# Nanobody variants against a bacterial YbjN domain-containing protein

The target is a bacterial YbjN domain-containing protein, or possibly one domain of it: MSTVQTFDRNMIKNYLDSKQSWKYLQDQNGNFVVEFARDEDTGCELSLWMTVEGENKSIYAVRVYSDKRISKKDWGRAMKLCNEWNAHKRWGKAFLHINNPDTDTTAQILVEEEIDLETGIHQELLNDFTNTVFVSANNFWTEAHQKGGF

The starting binder is a nanobody (VHH): EVQLVESGGGVVQPGRSLRLSCAASGFSIRRYSMHWVRQAPGKGLEWIGNIFFSGGTNYNPSLKSLVTISRDDSTNTLYLQMNSLRAEDTAIYYCAREELKPGGLSPEDLDSWGKGTLVTVSS

Predicted structure:
Amino acid sequence: MSTVQTFDRNMIKNYLDSKQSWKYLQDQNGNFVVEFARDEDTGCELSLWMTVEGENKSIYAVRVYSDKRISKKDWGRAMKLCNEWNAHKRWGKAFLHINNPDTDTTAQILVEEEIDLETGIHQELLNDFTNTVFVSANNFWTEAHQKGGF
Amino acid sequence: EVQLVESGGGVVQPGRSLRLSCAASGFSIRRYSMHWVRQAPGKGLEWIGNIFFSGGTNYNPSLKSLVTISRDDSTNTLYLQMNSLRAEDTAIYYCAREELKPGGLSPEDLDSWGKGTLVTVSS
């Protein structure tokens, strides 16, 4: 049953429907979101966003956001944490996103992956890709919370 | 048009309980994360908690044992149950809708607010 398919939002929906306990929404732009309540290990709420991007609608982007806002005094420490994570972990690109460094007083850390699926993908691989980002984000925030002081 | 109307405020004695309501119109409450926020006289906004579109809840740790957020999807109404009220709980209570967007898990991302309902805890 594992066949290469044209990537589309139905494949994301298939993944989400396979998660029996997950409730998800699709927003007005067709993006999918799952929200997770604050967890003791991660210390934060998380949202998992799954989007179809690019001119040809072939880029699958999986992004995990949190409710943590990083005060400007901690931006340097946060960037160092993200850099060390990226240097030593195989999955889950982590970075500090600052909209305007001259004026903003807080920033967010994102954990994400993107993949160009112009040539298609197996459903099982899409499922594994998405799972891997979600698990990586949980591991990132657990480390940030328990060891990094976030 | 999106509207949020709080009700149930008033004068209440310390130690009592009170349930506030937030009637929503112009959107389906079950498709959004909804928040309760309060503002005591002369103070800034204090986040009380939220309920996700999925039904999961999160609370301000300092208030967690005193409040419960719920909703009724069939009446499109959000609720805040407050117990063991104290004078320090005197405030204007607002309900608010969280904008459904990437990275929008913060009170800064509340896009629609009610006009508030005043709760006065007075002996």

The site lies across several of the target's β-strands and their adjoining loops. The strands offer hydrophobic and aromatic surface at Leu25, Val33, Trp49 and Tyr65, along with the acidic Glu35 and the polar Gln108. The loops add charged residues, including Lys23, Arg38, Glu45, Asp67 and Arg69.

None of these binders has been made or assayed; all structures and outcomes are computed predictions. Each design is compared with the parent sequence, meaning the highest-ranked one so far. Residues are numbered sequentially along each chain, not by an antibody scheme.

## CDR2 and the base of CDR3

Phe53Met, in the binder's CDR2, ranks lower than the starting sequence. It trades a rigid aromatic ring for a flexible hydrophobic chain, but neither version can be placed reliably on the target, so there are no contacts to explain the difference. Phe53 stays.

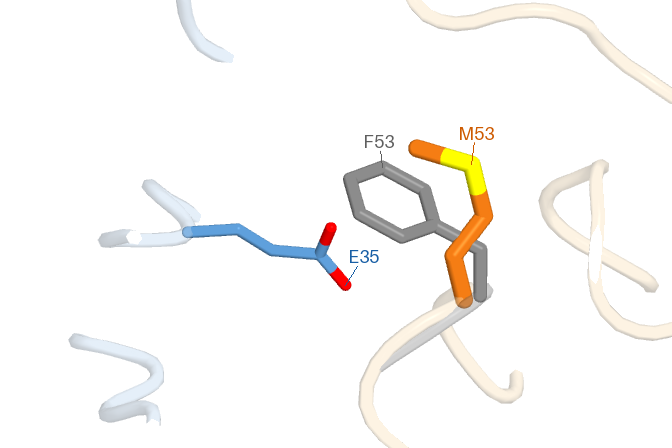
Phe53Met near target Glu35, with the old binder laid onto the new pose, the old side chain in gray, the new one in orange and the target in blue. Here and below, any dashes link polar atoms that lie close in one sampled model; only those that persist from model to model count as bonds in the text.

Glu98Arg, at the base of CDR3, is computed to be favorable. The nanobody now has a well-defined position on the target, with Arg98 forming salt bridges to target Glu35 and Glu45. In this arrangement a glutamate would bring negative charge up to an acidic patch, so the reversal probably turns repulsion into attraction. This design becomes the parent sequence.

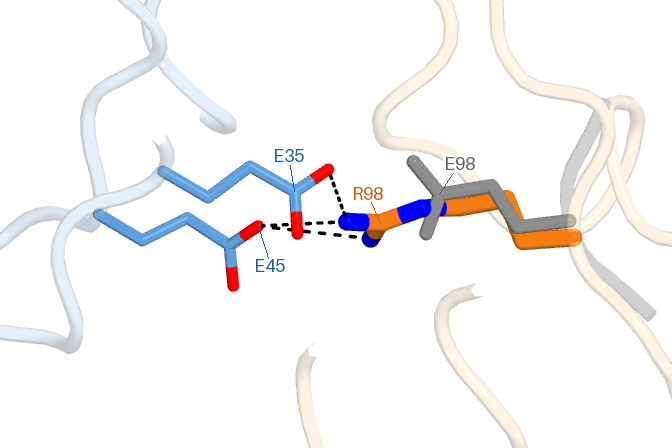
Glu98Arg, shown with target Glu35 and Glu45.

## The middle of CDR3 and the hydrophobic side of CDR2

Gly103Arg, in the middle of CDR3, ranks far lower. In the parent sequence, Gly103 uses its backbone to hydrogen-bond to target Arg69 and Gln108; with arginine there, the binder has no dependable placement. A long side chain may simply not fit where the main chain comes so close to the target.

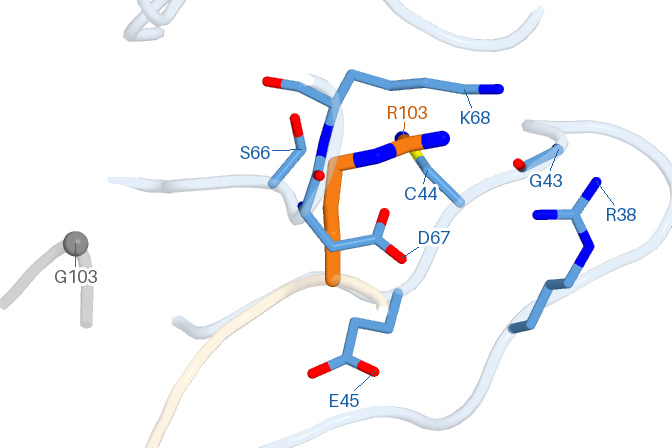
Gly103Arg laid onto the parent's pose, with target residues including Glu45, Ser66, Asp67 and Lys68.

At the same position, Gly103Tyr is computed to be strongly unfavorable. The parent's backbone hydrogen bonds to target Arg69 and Gln108 again give way to an uncertain binding mode. Tyrosine is uncharged, which suggests that the trouble is added bulk or lost backbone freedom more than charge.

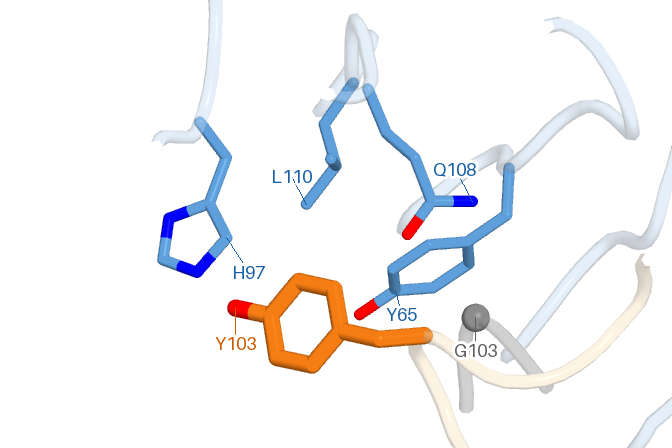
Gly103Tyr among target Tyr65, His97, Gln108 and Leu110.

Back in CDR2, Phe53Leu ranks far below the parent sequence. The phenylalanine lies against target Tyr24, Leu25, Val33 and Glu35, whereas the leucine variant cannot be positioned with confidence. Leucine is also hydrophobic, but it is smaller and branched, and it probably cannot cover this surface as a flat ring does.

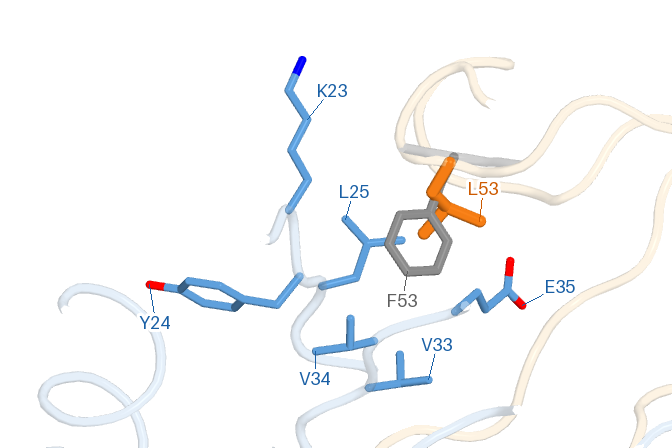
Phe53Leu superimposed on the parent's pose, beside target Lys23 to Leu25 and Val33 to Glu35.

The CDR3 change Gly103Ser ranks far lower. Even this small side chain leaves no convincing complex in place of the one in which glycine bonds to target Arg69 and Gln108. Glycine can adopt backbone angles that are costly for other residues, so the loop may depend on such a conformation, or on a very close fit.

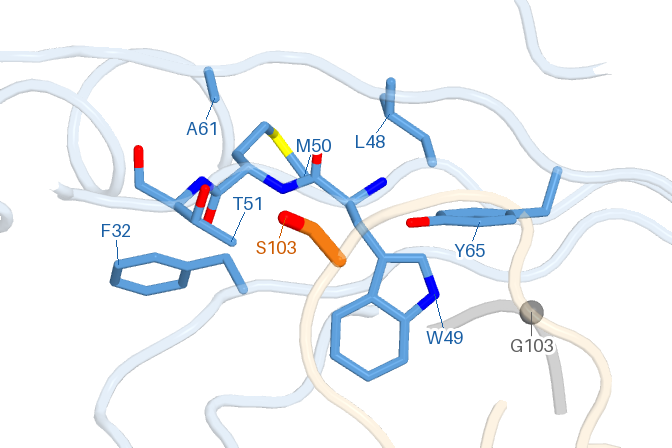
Gly103Ser laid onto the parent's pose, with target residues including Trp49, Thr51 and Tyr65.

## CDR1 and CDR3 on either side of the site

In CDR1, Arg30Ser ranks higher. Arg30 has no consistent partner on the target, and Ser30 only grazes target Leu25, while over in CDR3 the binder's Glu108 gains a salt bridge to target Arg69. Removing a long, charged side chain may let the binder settle differently, though the local contacts explain little. Ser30 is carried forward with Arg98.

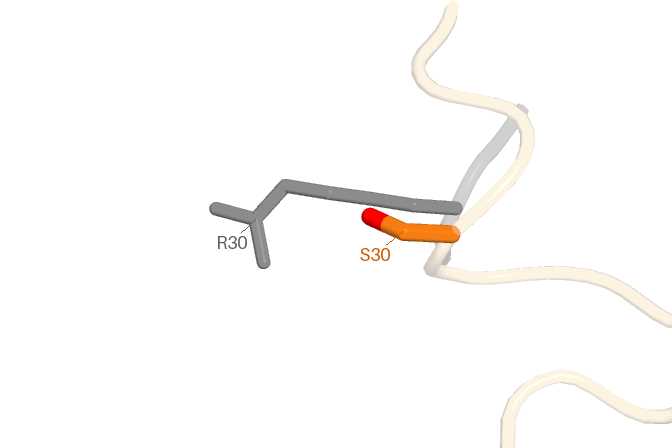
Arg30Ser, with no target residue close enough to be drawn.

Leu105Ser, in CDR3, is computed to be highly unfavorable. Leu105 rests against target Ser47, Tyr65, Ser66 and Asp67, and with serine the binder's position becomes uncertain. Although these neighbors carry polar groups, their carbon atoms, especially the tyrosine ring, offer a surface that leucine can bury. Serine is probably too short and too polar to do that.

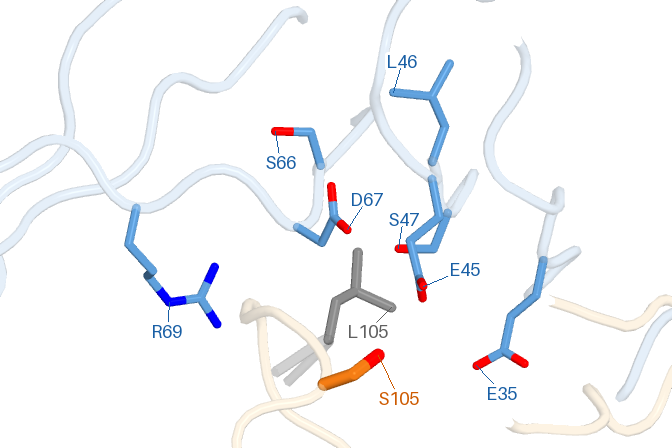
Leu105Ser overlaid on the parent's pose, near target Glu45, Ser47, Ser66, Asp67 and Arg69.

With Ser33Thr in CDR1, the design ranks about level with the parent sequence. Serine only brushes target Glu35, whereas threonine hydrogen-bonds to it. The binder's Asn50 also gains a hydrogen bond to target Glu45, and its Leu105 picks up contact with target Leu46. These additions bring no clear predicted benefit, perhaps because polar groups must give up water to bond with each other. Ser33 is retained.

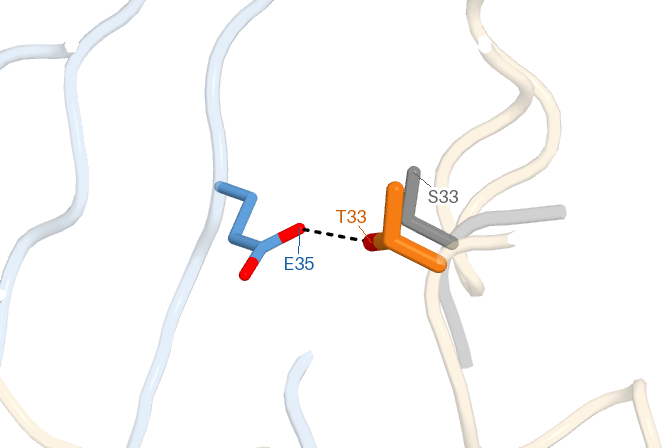
Ser33Thr next to target Glu35.

Gly103Val, in CDR3, ranks lower. Valine makes only glancing contact with target Gln108, replacing glycine's backbone hydrogen bonds to that residue and Arg69. Salt bridges disappear as well, from binder Arg98 to target Glu45 and from binder Glu108 and Asp109 to target Arg69, although binder Asn58 gains packing against target Glu45. The branched side chain seems to disturb CDR3 well beyond its own position.

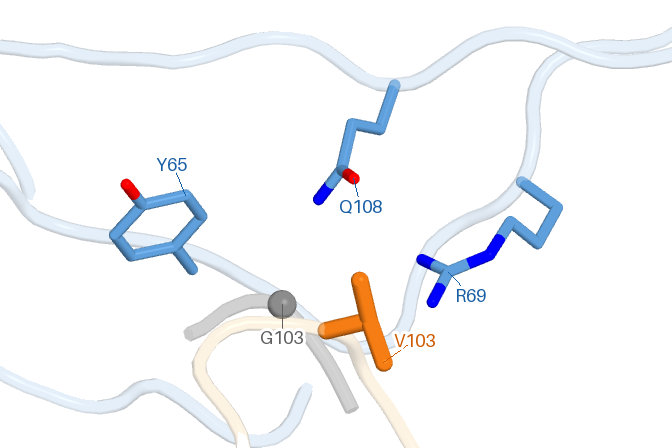
Gly103Val with target Tyr65, Arg69 and Gln108.

The CDR1 change Arg31Tyr is computed to be unfavorable. Both side chains lie against target Leu25, but only arginine also hydrogen-bonds to the backbone of target Gln26. Arginine combines a hydrocarbon stem for packing with a tip that donates hydrogen bonds, and losing the latter interaction is the likely cost. Arg31 remains in place.

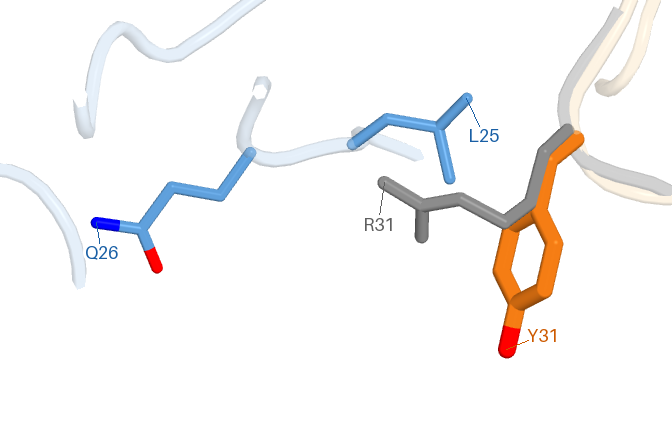
Arg31Tyr beside target Leu25 and Gln26.

## CDR2 against the target's Glu35 strand

Phe52Met, in CDR2, ranks far higher than the parent sequence. Methionine sits against the same target residues as phenylalanine, namely Glu35, Phe36, Ala37 and Glu45, and the salt bridge from binder Glu108 to target Arg69 is lost. The contacts therefore do not account for the gain. One possibility is that a flexible, unbranched chain follows this surface with less strain than a ring. Met52 joins Ser30 and Arg98 in the parent sequence.

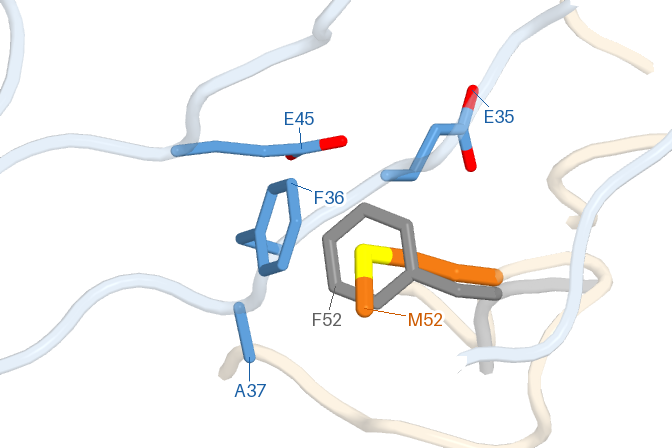
Phe52Met against target Glu35, Phe36, Ala37 and Glu45.

Phe53Leu, now with Met52 beside it, is computed to be strongly unfavorable. Phenylalanine spans target Tyr24, Leu25, Val33, Val34 and Glu35, but leucine keeps only Leu25. Binder Arg31 loses its hydrogen bond to the backbone of target Gln26, binder Asn58 shifts its packing from target Ala37 to Glu45, and binder Leu100 comes against target Leu25. The ring appears to bridge neighboring strands and help seat the residues around it, which would also fit the earlier results with leucine and methionine at position 53.

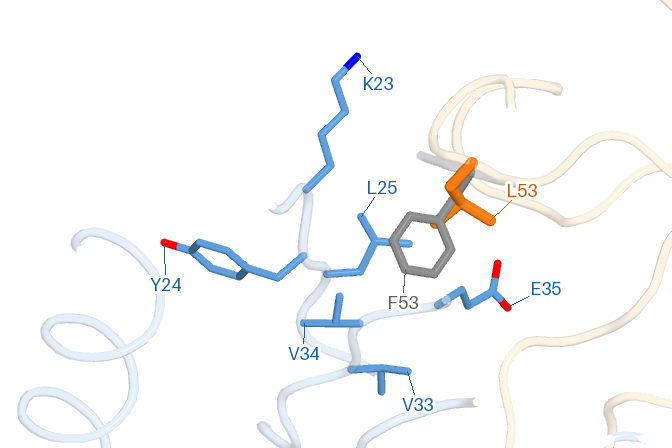
Phe53Leu with target Lys23, Tyr24, Leu25, Val33, Val34 and Glu35.

## CDR3 along the target's Trp49, Tyr65 and Arg69

On the parent sequence containing Met52, Leu105Ser ranks lower. Leucine's packing against target Ser47, Tyr65, Ser66 and Asp67 shrinks to marginal contact with Glu45 and Asp67, and the adjacent binder Ser106 loses its hydrogen bond to target Arg69. The penalty is milder than before, but it again suggests that leucine's bulk holds this stretch of CDR3 against the target.

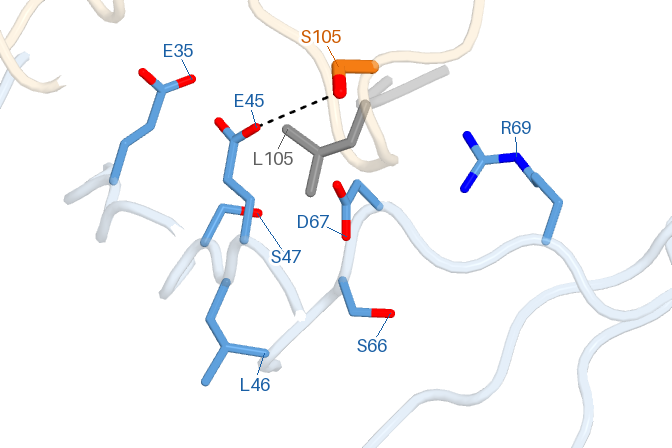
Leu105Ser with nearby target residues, including Glu45, Ser47, Asp67 and Arg69.

One residue along, Ser106Ile ranks far lower. Serine both lies against target Arg69 and hydrogen-bonds to it; isoleucine keeps only the packing, and the salt bridge from binder Asp109 to the same arginine also goes. A bulky nonpolar group probably leaves the arginine's charged tip partly covered and short of polar partners.

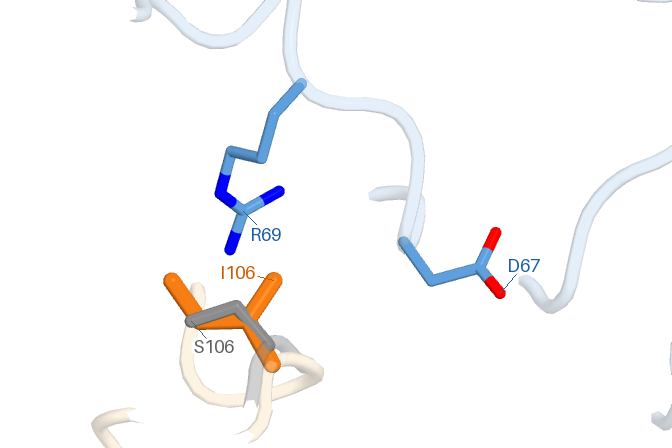
Ser106Ile near target Asp67 and Arg69.

Pro102Tyr, also in CDR3, is computed to be very unfavorable. Proline nestles against target Trp49 and Tyr65. Tyrosine keeps those contacts, adds packing against target Thr51 and hydrogen-bonds to target Asn31, so the contacts alone do not explain the drop. Proline restricts its own backbone, and it may help shape a turn with Gly103 in a way that tyrosine cannot.

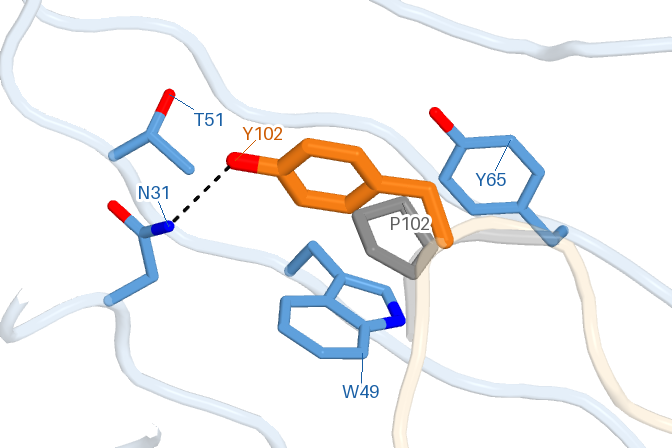
Pro102Tyr among target Asn31, Trp49, Thr51 and Tyr65.

Gly103Val, this time with Met52 present, ranks far below the parent sequence. The backbone hydrogen bonds to target Arg69 and Gln108 are lost, and valine merely skims target Tyr65 and Gln108. New hydrogen bonds from binder Asn50 to target Glu45, and from the backbone of binder Phe53 to target Glu35, evidently do not compensate. As with arginine, tyrosine and serine, having a side chain at all seems to be the difficulty.

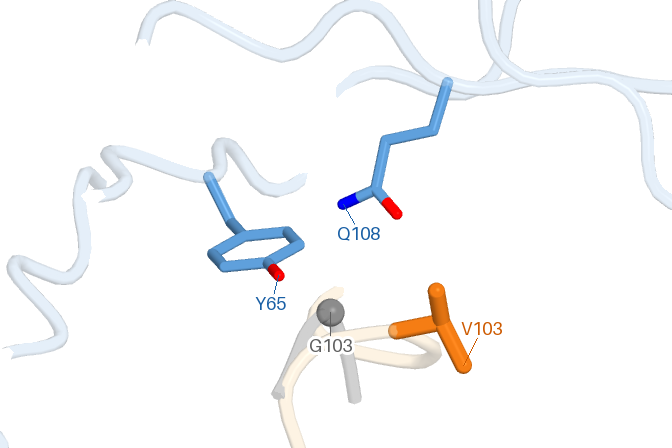
Gly103Val beside target Tyr65 and Gln108.

Lys101Glu, a charge reversal in CDR3, is computed to be unfavorable. Either residue makes only light contact with target Trp49. The differences lie elsewhere: binder Leu100 gains packing against target Leu25, while binder Ser106 loses its hydrogen bond to target Arg69. The effect may be indirect, through a shift in the loop or through extra negative charge near an already acidic site. Lys101 is kept.

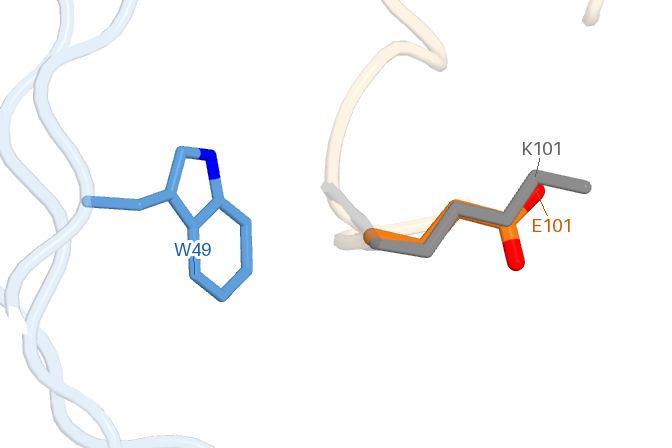
Lys101Glu next to target Trp49.

## The whole interface

The best design overall carries Arg30Ser, Phe52Met and Glu98Arg. It ranks far higher than the starting sequence, and its interface is predicted with confidence.

Its sequence is: EVQLVESGGGVVQPGRSLRLSCAASGFSISRYSMHWVRQAPGKGLEWIGNIMFSGGTNYNPSLKSLVTISRDDSTNTLYLQMNSLRAEDTAIYYCARRELKPGGLSPEDLDSWGKGTLVTVSS

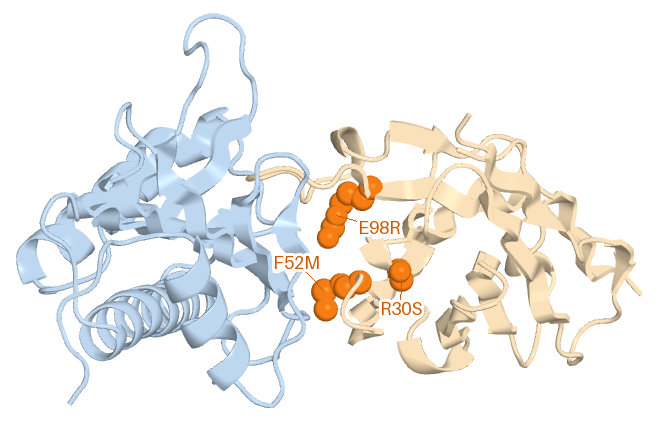
The whole complex, with the target in pale blue, the binder in pale orange and the side chains that differ from the start as orange spheres.

The predictions favor a binder that answers the target's Glu35 and Glu45 with positive charge, supplied by arginine at position 98. In CDR2, adjacent positions have opposite preferences: flexible methionine is favored over phenylalanine at 52, while 53 does best with the aromatic ring, lying across target Leu25 and Val33. In CDR1, arginine at 31 reaches the backbone of target Gln26, whereas the peripheral position 30 does better with a small serine.

Along CDR3, the favored pattern is proline at 102 against target Trp49 and Tyr65, glycine at 103 for backbone hydrogen bonds to target Arg69 and Gln108, hydrophobic leucine at 105, and a small hydrogen-bonding serine at 106. Other modelled contacts come from positions that are never varied, so their preferences are less certain. Binder Asn58 meets target Ala37, Arg38 and Glu45, binder Leu100 lies against target Val33 and Trp49, and binder Asp109 forms a salt bridge with target Arg69. The binder's framework Arg71 sits near the like charge of target Lys23, a possible liability that is also untested.

The predictions argue against any side chain at 103, acidic residues at 98 or 101, removing the ring at 53, shrinking Leu105 to serine, placing a bulky hydrophobic residue at 106, and putting tyrosine at 31 or 102. Extra contacts alone do not reliably raise the computed ranking. What the predictions appear to reward is matched charge and close packing, with the shape of CDR3 preserved.